# Tuning an antibody Fv against a CBS-domain protein

## The starting design and how it sat

The starting design was an antibody Fv directed at a putative signal transduction protein with CBS domains from Catenulispora. All structures and outcomes here were computed, so experiments might show something different.

Target sequence, possibly one domain of the protein: MVTVRDVMTEAPKSVLESDNLVHVARVMRDEDVGCVPVVDDTGRLVGMLTDRDLVVEAMAASDDPTLRQAGELMRGDIHSVDADAPVTHVVETMGRQRVRRLPVVAAGKLVGVVGVADLAKNLPTAAVGELMALISKSGHKDKLP

Starting design: VH: QVQLQESGPGLVKPSETLSLTCTVSGFSVSSYYLHWVRQAPGKGLEWLGVIYHNGKSNYNTPFTSRLTISVDTSKNQFSLKLSSVTAADTAVYYCARELSGRLDHWGQGTLVTVSS VL: EIVLTQSPDFQSVTPKEKVTITCRASQSVDNHLHWYQQKPDQSPKLLIKHASTLLSGIPSRFSGSGSGTDFTLTINSLEAEDAATYYCQQSESLLITFGQGTKLEIK

Predicted structure:
């Protein structure tokens, strides 16, 4: 288990930039997730959306969710990891960005997602201990994806 | 107290196999990734390879055909074998443990000389 | 392969002065860069992890900065015991590499 690709969950559910917010909400509901990646029509990762984004940025602004598109609402300041990177990069990135899940890309295309559970199953115990320490001190005062 | 200690013959003849063992204490070889790094006299550090906690290895490109790293969890040791050595393999050899990309503890090093 | 080029190769420095060592990566390594100190006849010792985080027990006169391709190790008031060779190392790739080293001597 040496690369992110070796430990990631493949084929993550995503939405297109052109999908309306109703579709985004249905993907979140059906997949039981609070955050979805946004891809373009070639499968490239271009953004992220959270259930909080739908509430705060769209519903509070009285947007029509059947008309408003994911690409208009999405966050473009996304943090991802490369599929061929060492898996230990994920520990550092999760701690620094205060997230428990990261999209995985290869040549810019979305290929997977990696979460704390994937790391706990696949890293040596010392590295899992470091991850849990980082999460306990700084990463859990903020939102989790 | 974390310690790593290299051991093995200090003199190896050309074309033979260099064999070293790293004995560790204060941690389990199964809890960390474990590395070998060497340093030719007066030269910089050269990474040789790593063994992962699952027993798989990754080697620096010039060494892929000659290098074997293995682990013995029952003895809390890991080892290096480098075949077909030449004078260019004369170096101080270090074992080291990795935590998330960095080598946080190193052995004291052992000089191996390749000479007729 | 990610090549790390340190500068300078060698520097003779006066105690209590500020010393700056640079490490340049041939491609971005994000913050996955680490600094080591190797005193004569000793093994390397990890000083700084992830570009800027000082290890426990390392004097506060040491600091690191940078991201991407350009990194700096700074010693703010050099002491005689800091005479050593310093190495950067990247962990962006599974094929880790070291810089060629920077040797500091005290005048």
């Amino acid at each position: 288990m040496v690369t992110v690709r070796d430990v990631m969950t493949e084929a993550p559910k995503s939405v297109l930039e052109s999908d309306n917010l109703v579709h985004v909400a249905r993907v979140m509901r059906d997949e039981d997730v609070g955050c979805v990646p946004v891809v373009d029509d070639t499968g490239r990762l271009v953004g992220m959306l959270t259930d909080r984004d739908l509430v705060v940025e769209a519903m509070a602004a009285s947007d029509d969710p059947t008309l408003r598109q994911a690409g208009e609402l999405m966050r473009g300041d996304i943090h991802s990891v490369d599929a061929d990177a060492p898996v230990t990069h994920v520990v550092e990135t999760m701690g620094r960005q205060r997230v428990r899940r990261l999209p995985v890309v290869a040549a810019g295309k979305l290929v997977g997602v990696v979460g704390v559970a994937d790391l706990a199953k696949n890293l040596p115990t010392a590295a899992v201990g470091e991850l849990m320490a980082l999460i306990s001190k700084s990463g859990h005062k903020d939102k989790l994806p | 107290q974390v310690q790593l200690q290299e051991s093995g013959p200090g003199l190896v003849k050309p074309s033979e196999t260099l064999s070293l063992t790293c004995t560790v204490s204060g941690f389990s070889v199964s809890s960390y990734y474990l590395h070998w790094v060497r340093q030719a006299p007066g030269k910089g550090l050269e990474w040789l390879g790593v063994i992962y906690h699952n027993g798989k290895s990754n080697y620096n490109t010039p060494f892929t055909s000659r290098l074997t790293i293995s682990v013995d969890t029952s003895k809390n040791q890991f080892s290096l074998k480098l075949s077909s050595v030449t004078a260019a393999d004369t170096a101080v050899y270090y074992c080291a443990r990795e935590l998330s990309g960095r080598l946080d503890h190193w052995g004291q090093g052992t000089l191996v000389t390749v000479s007729s | 392969e990610i090549v790390l080029t340190q500068s300078p190769d060698f520097q003779s420095v006066t105690p209590k002065e500020k010393v700056t060592i640079t490490c340049r990566a041939s491609q971005s390594v994000d913050n996955h860069l680490h600094w080591y100190q190797q005193k004569p006849d000793q093994s390397p010792k990890l000083l700084i992890k992830h570009a800027s985080t000082l290890l426990s027990g390392i004097p506060s006169r040491f600091s690191g900065s940078g991201s991407g391709t350009d990194f700096t190790l700074t010693i703010n008031s050099l002491e005689a015991e800091d005479a050593a060779t310093y190495y950067c190392q990247q962990s962006e790739s599974l094929l880790i590499t070291f810089g060629q080293g920077t040797k500091l001597e005290i005048k």

Residues are numbered sequentially along each chain, without an antibody numbering scheme.

The heavy chain covered the target stretch from L123 to E130. Heavy-chain S31 hydrogen-bonded to target T125 and A126, while heavy-chain Y32, Y33, H53 and L99 packed along the same stretch. Target E130 formed salt bridges with heavy-chain R102 and light-chain K49 and a hydrogen bond with heavy-chain S100. Light-chain loops gathered around target H89 and E92, and both chains reached the target's N-terminus.

## Trial 1: heavy-chain Y32A + L99E

With heavy-chain Y32A + L99E, the modelled complex seemed more loosely bound than the start, which remained the working design. Both original residues had rested against target A126, and L99 also against target E130. The variant could not be placed reliably. Losing an aromatic ring and bringing a negative charge toward E130 were both plausible costs.

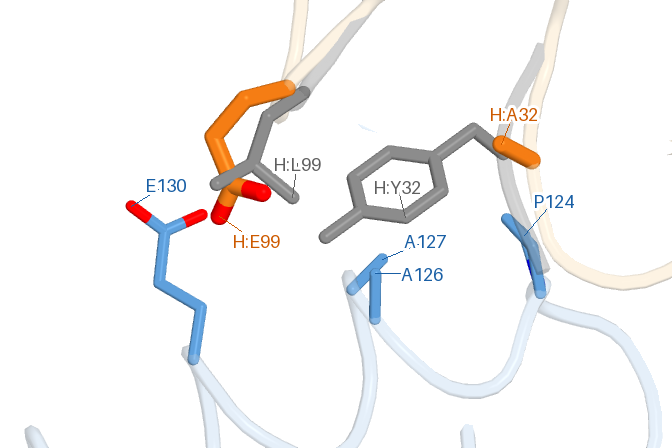
Heavy-chain Y32A + L99E overlaid on the earlier pose near target P124, A126, A127 and E130, with old side chains gray, new ones orange and target residues blue. The close-ups each come from a single predicted structure, whose polar contacts are dashed; only those that persist from model to model count as bonds in the text.

## Trial 2: heavy-chain S100I

Heavy-chain S100I was a predicted upgrade to binding and became the working design. Serine had hydrogen-bonded to target E130, whereas isoleucine packed against target T88, V91, A127 and E130. That glutamate also lost its contact with heavy-chain L99 and its salt bridge to light-chain K49. Covering a partly nonpolar patch with a branched CDR-H3 side chain apparently outweighed those losses.

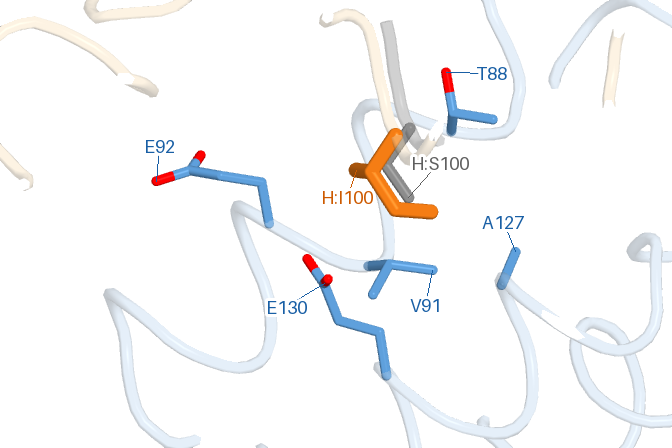
Heavy-chain S100I with target T88, V91, E92, A127 and E130.

## Trial 3: heavy-chain Y52D + light-chain S91N

The affinity of heavy-chain Y52D + light-chain S91N was estimated to exceed the working design's, and both replacements were carried forward. In CDR-H2, tyrosine had lain against target V2, while aspartate met target M1. Light-chain residue 91 kept its backbone hydrogen bond to target H89.

Heavy-chain Y33 and V50 also gained packing against M1, heavy-chain L99 regained target E130, and light-chain L94 left V2. A closer fit around the methionine may have helped, though neither replacement could be credited alone.

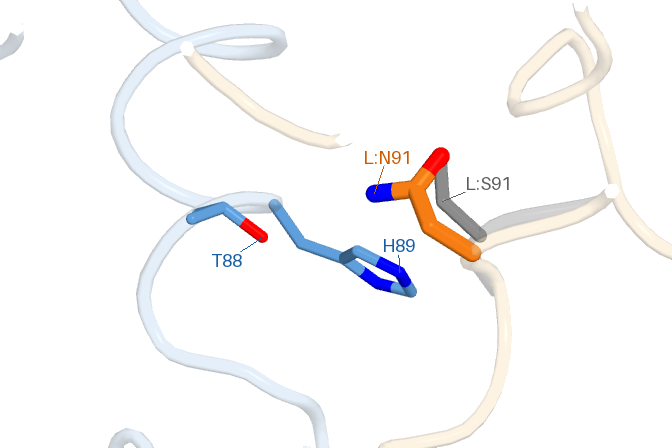
Light-chain S91N with target T88 and H89.

## Trial 4: light-chain N91G

For light-chain N91G, predicted affinity declined, so asparagine stayed. This CDR-L3 position lost its backbone hydrogen bond to target H89 and only grazed target P86, T88 and H89. Heavy-chain D52 also lost target M1. Glycine can make backbone hydrogen bonds, but its flexibility may have left the loop less well positioned for this one.

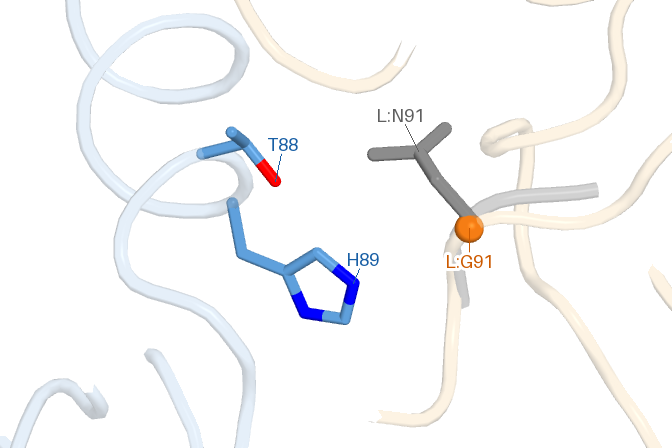
Light-chain N91G with target T88 and H89.

## Trial 5: heavy-chain S31T + N58H

Heavy-chain S31T + N58H looked like a large step backward in the predictions and was set aside. Threonine kept the backbone bond to target A126 but exchanged serine's hydrogen bond to target T125 for packing. Histidine pressed against target M1 and bonded to its backbone, where asparagine had hardly reached.

Elsewhere, heavy-chain D52 lost M1, and light-chain E92 lost its backbone bond to target H89. The lost hydrogen bonds may have mattered more than the new contacts.

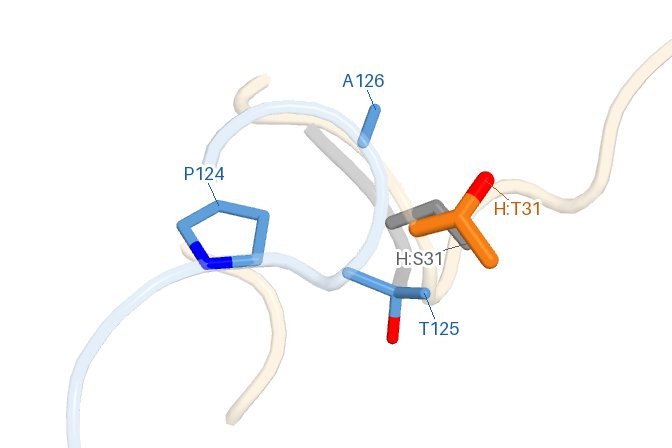
Heavy-chain S31T with target P124, T125 and A126.

## Trial 6: heavy-chain I51L + L99D

The complex bearing heavy-chain I51L + L99D was predicted to be far looser, leaving the working design unchanged. I51 had only brushed target M1, while L99 had packed against target A126 and E130. No dependable pose emerged. As in trial 1, an acid near E130 could have been repelled, although the accompanying replacement might also have contributed.

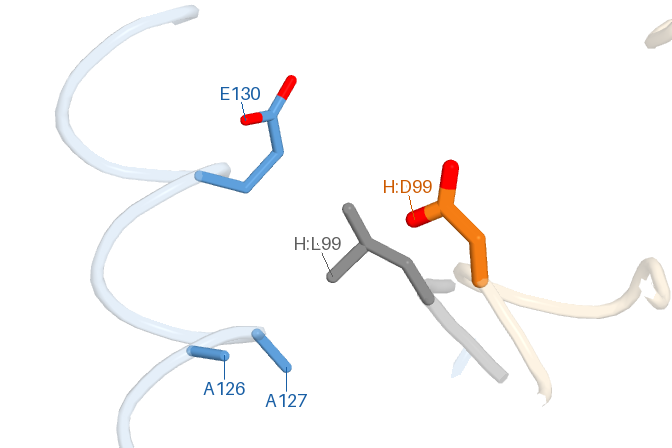
Heavy-chain L99D with target A126, A127 and E130.

## Trial 7: heavy-chain Y32I

With heavy-chain Y32I, the modelled complex seemed much more loosely bound, so tyrosine was retained. This CDR-H1 residue had leaned on target A126, and the variant's placement was uncertain. The single replacement suggested that hydrophobicity alone was insufficient here, perhaps because isoleucine lacks the ring's reach and flat face.

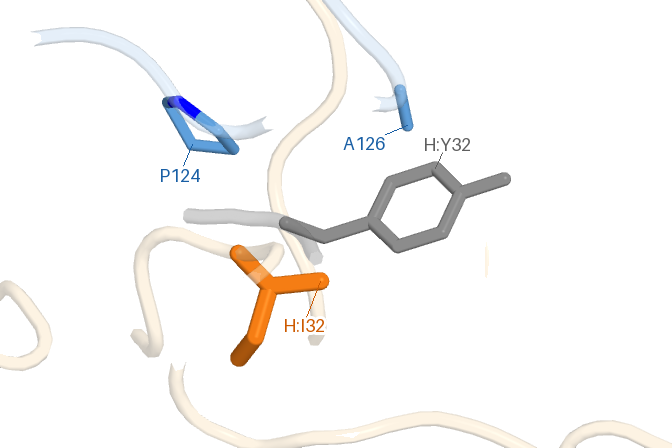
Heavy-chain Y32I with target P124 and A126.

## Trial 8: heavy-chain D52I + light-chain S93I

Heavy-chain D52I + light-chain S93I amounted to a steep downgrade in predicted binding and was dropped. Aspartate had contacted target M1, and serine had skimmed target P86. Both small polar loop residues became branched and nonpolar, but without a trustworthy pose the contacts could not explain the loss.

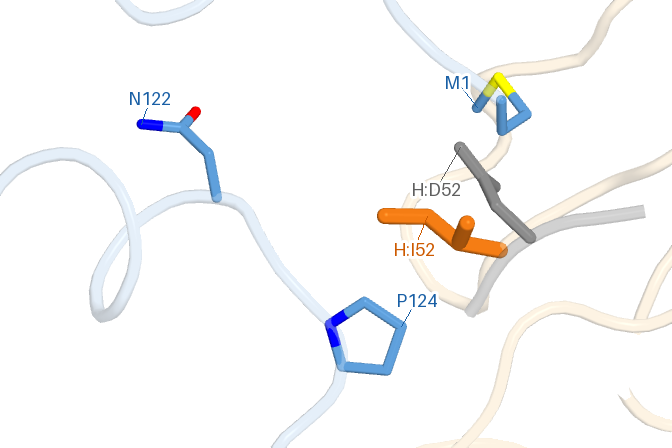
Heavy-chain D52I with target M1, N122 and P124.

## Trial 9: heavy-chain I100Y

The affinity of heavy-chain I100Y was estimated to be far below the working design's, and isoleucine stayed. Tyrosine preserved packing against target V91, A127 and E130, reached target P145, and hydrogen-bonded to the backbones of target A127 and L131.

Other residues gained contacts too, but heavy-chain R102 lost its salt bridge, light-chain N31 its bond to target E92, and light-chain E92 its backbone bond to target H89. The ring was probably too bulky to fit without disturbing the wider interface.

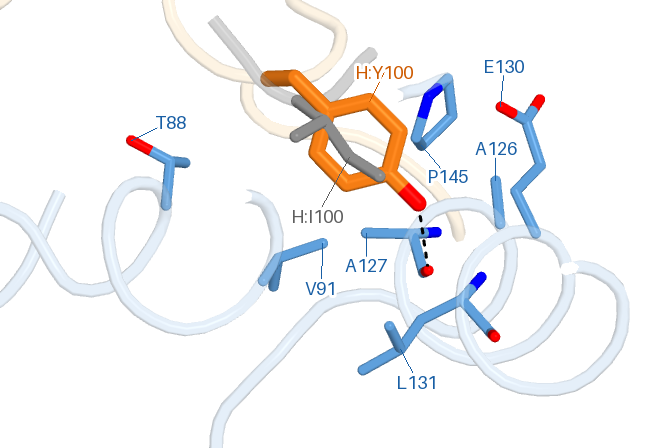
Heavy-chain I100Y with target V91, A127, E130, L131 and P145.

## Trial 10: light-chain S93Y

For light-chain S93Y, computed affinity fell, and the replacement was not kept. Like serine, tyrosine made only glancing contact with target P86, so its bulk added no evident packing. Heavy-chain D52 lost target M1, but the contacts offered no clear explanation.

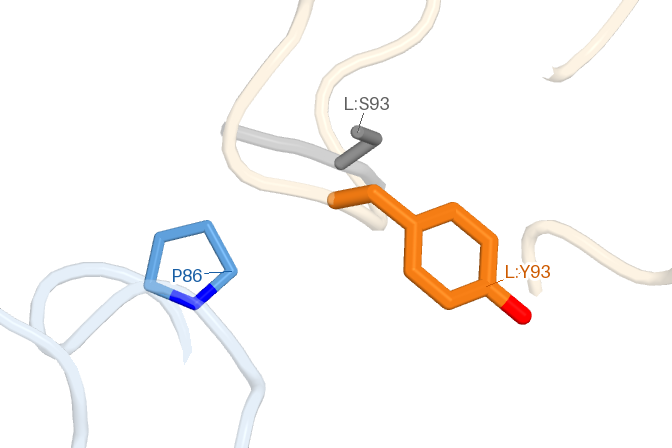
Light-chain S93Y with target P86.

## Trial 11: heavy-chain L99F + light-chain N91Y

Heavy-chain L99F + light-chain N91Y looked like a major setback for predicted binding and was discarded. Leucine had sat against target A126 and E130, and asparagine's backbone had bonded to target H89. The variant had no reliable pose. Either new ring might have crowded the interface.

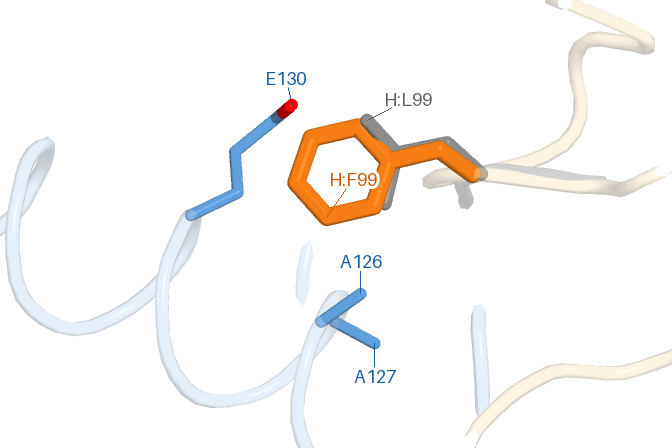
Heavy-chain L99F overlaid on the earlier pose, with target A126, A127 and E130.

## Trial 12: heavy-chain I100V + light-chain L94Y

The complex bearing heavy-chain I100V + light-chain L94Y was expected to be about as tight as with the working design, which stayed in place. Valine retained isoleucine's contacts with target V91 and A127 but not E130. Tyrosine retained leucine's contact with target M1 but not P86. The surviving nonpolar packing may have been enough, or the replacements may have offset each other.

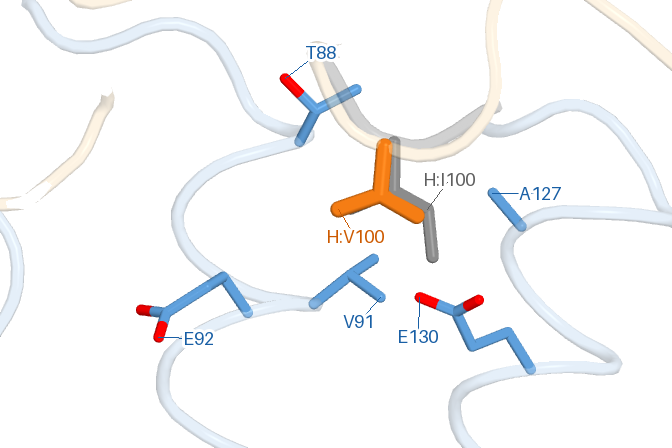
Heavy-chain I100V with target T88, V91, E92, A127 and E130.

## Trial 13: heavy-chain S31K + light-chain L94Q

With heavy-chain S31K + light-chain L94Q, the computed complex seemed far looser, and neither was adopted. Serine had hydrogen-bonded to target T125 and A126, while leucine had covered target M1 and P86. The new contacts could not be established. Lysine may have been too long for serine's place, or glutamine too polar for leucine's.

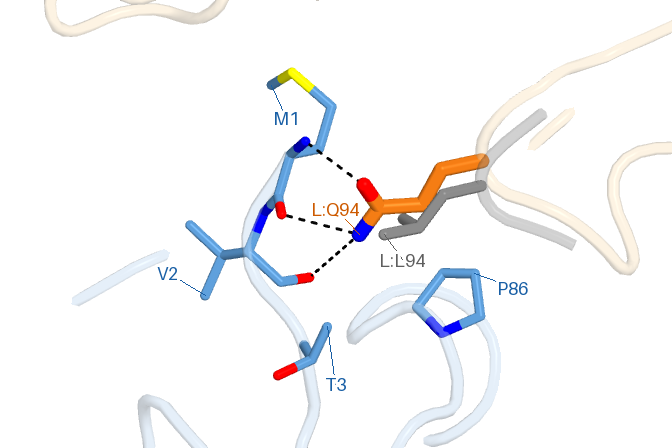
Light-chain L94Q with target M1, V2, T3 and P86.

## Trial 14: heavy-chain R102Y

Heavy-chain R102Y counted as an upgrade to predicted binding and joined the working design. Arginine had formed a salt bridge with target E130, which tyrosine scarcely touched. Heavy-chain D52 also lost target M1, and light-chain E92 lost its bond and packing with target H89.

These contacts did not explain the gain. Tyrosine may have suited the shape of CDR-H3, and salt bridges often contribute little because charged groups must shed water to pair. The result also showed that the D52 and light-chain E92 contacts, lost in several weaker variants, were not essential.

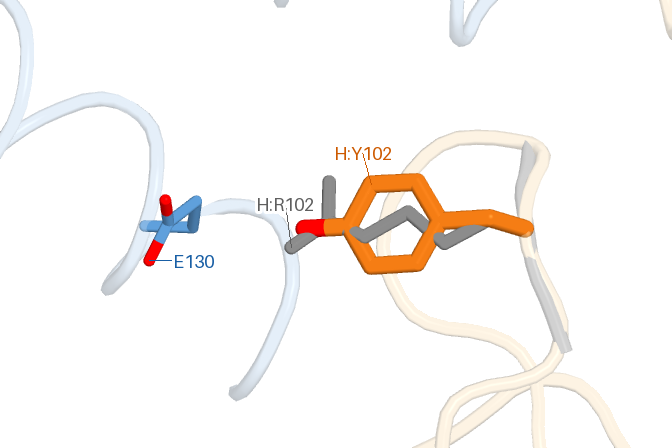
Heavy-chain R102Y with target E130.

## Trial 15: heavy-chain E98L

The affinity of heavy-chain E98L was estimated to be much lower than the working design's, so glutamate remained. It had made only faint contact with target M1 and T88. Leucine merely brushed T88, and heavy-chain V50 lost M1. Such small changes hardly accounted for the drop, suggesting that glutamate supported the structure around CDR-H3.

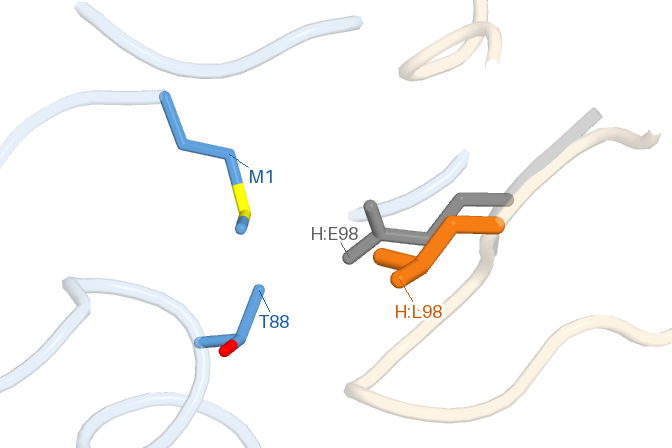
Heavy-chain E98L with target M1 and T88.

## Trial 16: heavy-chain L99F + light-chain H32F

For heavy-chain L99F + light-chain H32F, predicted affinity declined sharply, and the pair was rejected. Leucine had packed against target A126 and E130. Histidine, in CDR-L1, had hydrogen-bonded to target H89 and packed against it and target E92. No convincing pose resulted. Phenylalanine cannot supply histidine's side-chain hydrogen bond and may have been too large at position 99, but the effects were not separated.

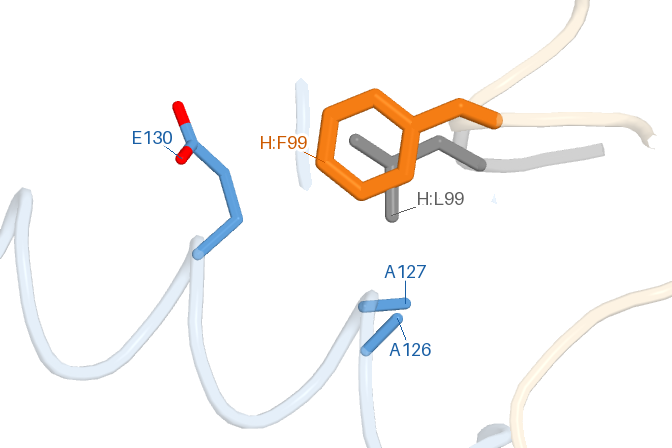
Heavy-chain L99F with target A126, A127 and E130.

## Trial 17: heavy-chain Y32I + light-chain L94V

Heavy-chain Y32I + light-chain L94V looked like a long step backward in the predictions and was not carried forward. Valine preserved leucine's packing against target M1 and P86. Isoleucine lost tyrosine's contact with target A126 and only grazed target P124. Heavy-chain S31 also lost its bond to target T125, and heavy-chain L99 its packing against target E130. Given trial 7, Y32I was probably sufficient to explain the decline.

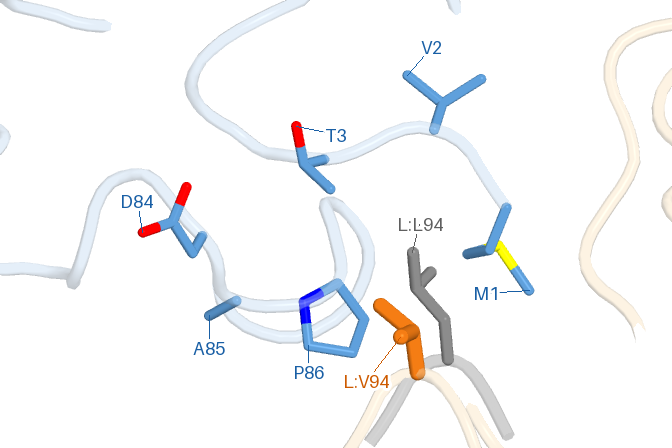
Light-chain L94V with target M1, V2, T3 and P86.

## The resulting design

The best design came from trial 14 and carried heavy-chain Y52D + S100I + R102Y and light-chain S91N. Its predicted binding was far better than the start's, with moderate confidence in the modelled interface.

Final design: VH: QVQLQESGPGLVKPSETLSLTCTVSGFSVSSYYLHWVRQAPGKGLEWLGVIDHNGKSNYNTPFTSRLTISVDTSKNQFSLKLSSVTAADTAVYYCARELIGYLDHWGQGTLVTVSS VL: EIVLTQSPDFQSVTPKEKVTITCRASQSVDNHLHWYQQKPDQSPKLLIKHASTLLSGIPSRFSGSGSGTDFTLTINSLEAEDAATYYCQQNESLLITFGQGTKLEIK

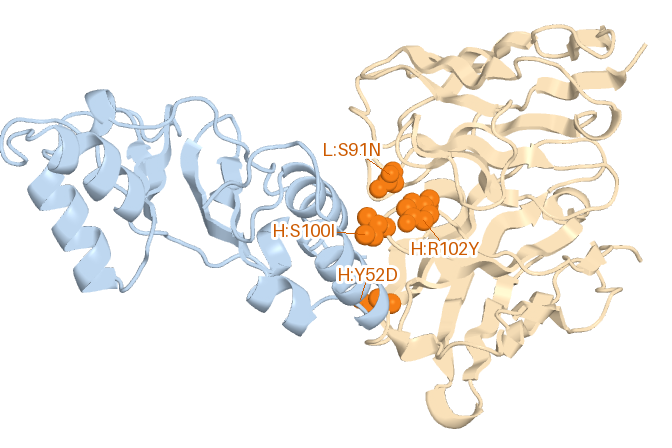
The whole final complex, with the target pale blue, the binder pale orange and side chains that differ from the start as orange spheres.

## What this target wants from a binder

In CDR-H3, the predictions favored a medium, branched hydrophobe at heavy-chain 100, against target V91. Isoleucine beat serine and tyrosine, and valine was tolerated in one pairing. They also favored leucine at heavy-chain 99 against target A126 and E130, glutamate at 98 and tyrosine at 102, although the last two made little contact.

Along target L123 to A126, the preferred arrangement was a small hydrogen-bonding serine at heavy-chain 31 beside the rings of heavy-chain Y32, Y33 and H53. Target H89 and E92 were held by polar light-chain N31, H32 and N91. Target M1 was enclosed by heavy-chain Y33, V50 and N58 and hydrophobic light-chain L94. Heavy-chain Y52D was favored together with light-chain S91N.

The predictions argued against heavy-chain Y32I, E98L and I100Y and light-chain N91G and S93Y, each tested alone. Acids or phenylalanine at heavy-chain 99 also fared poorly, though only tested in pairs. Overall, they favored side chains of fitting size and shape over those that simply added contacts.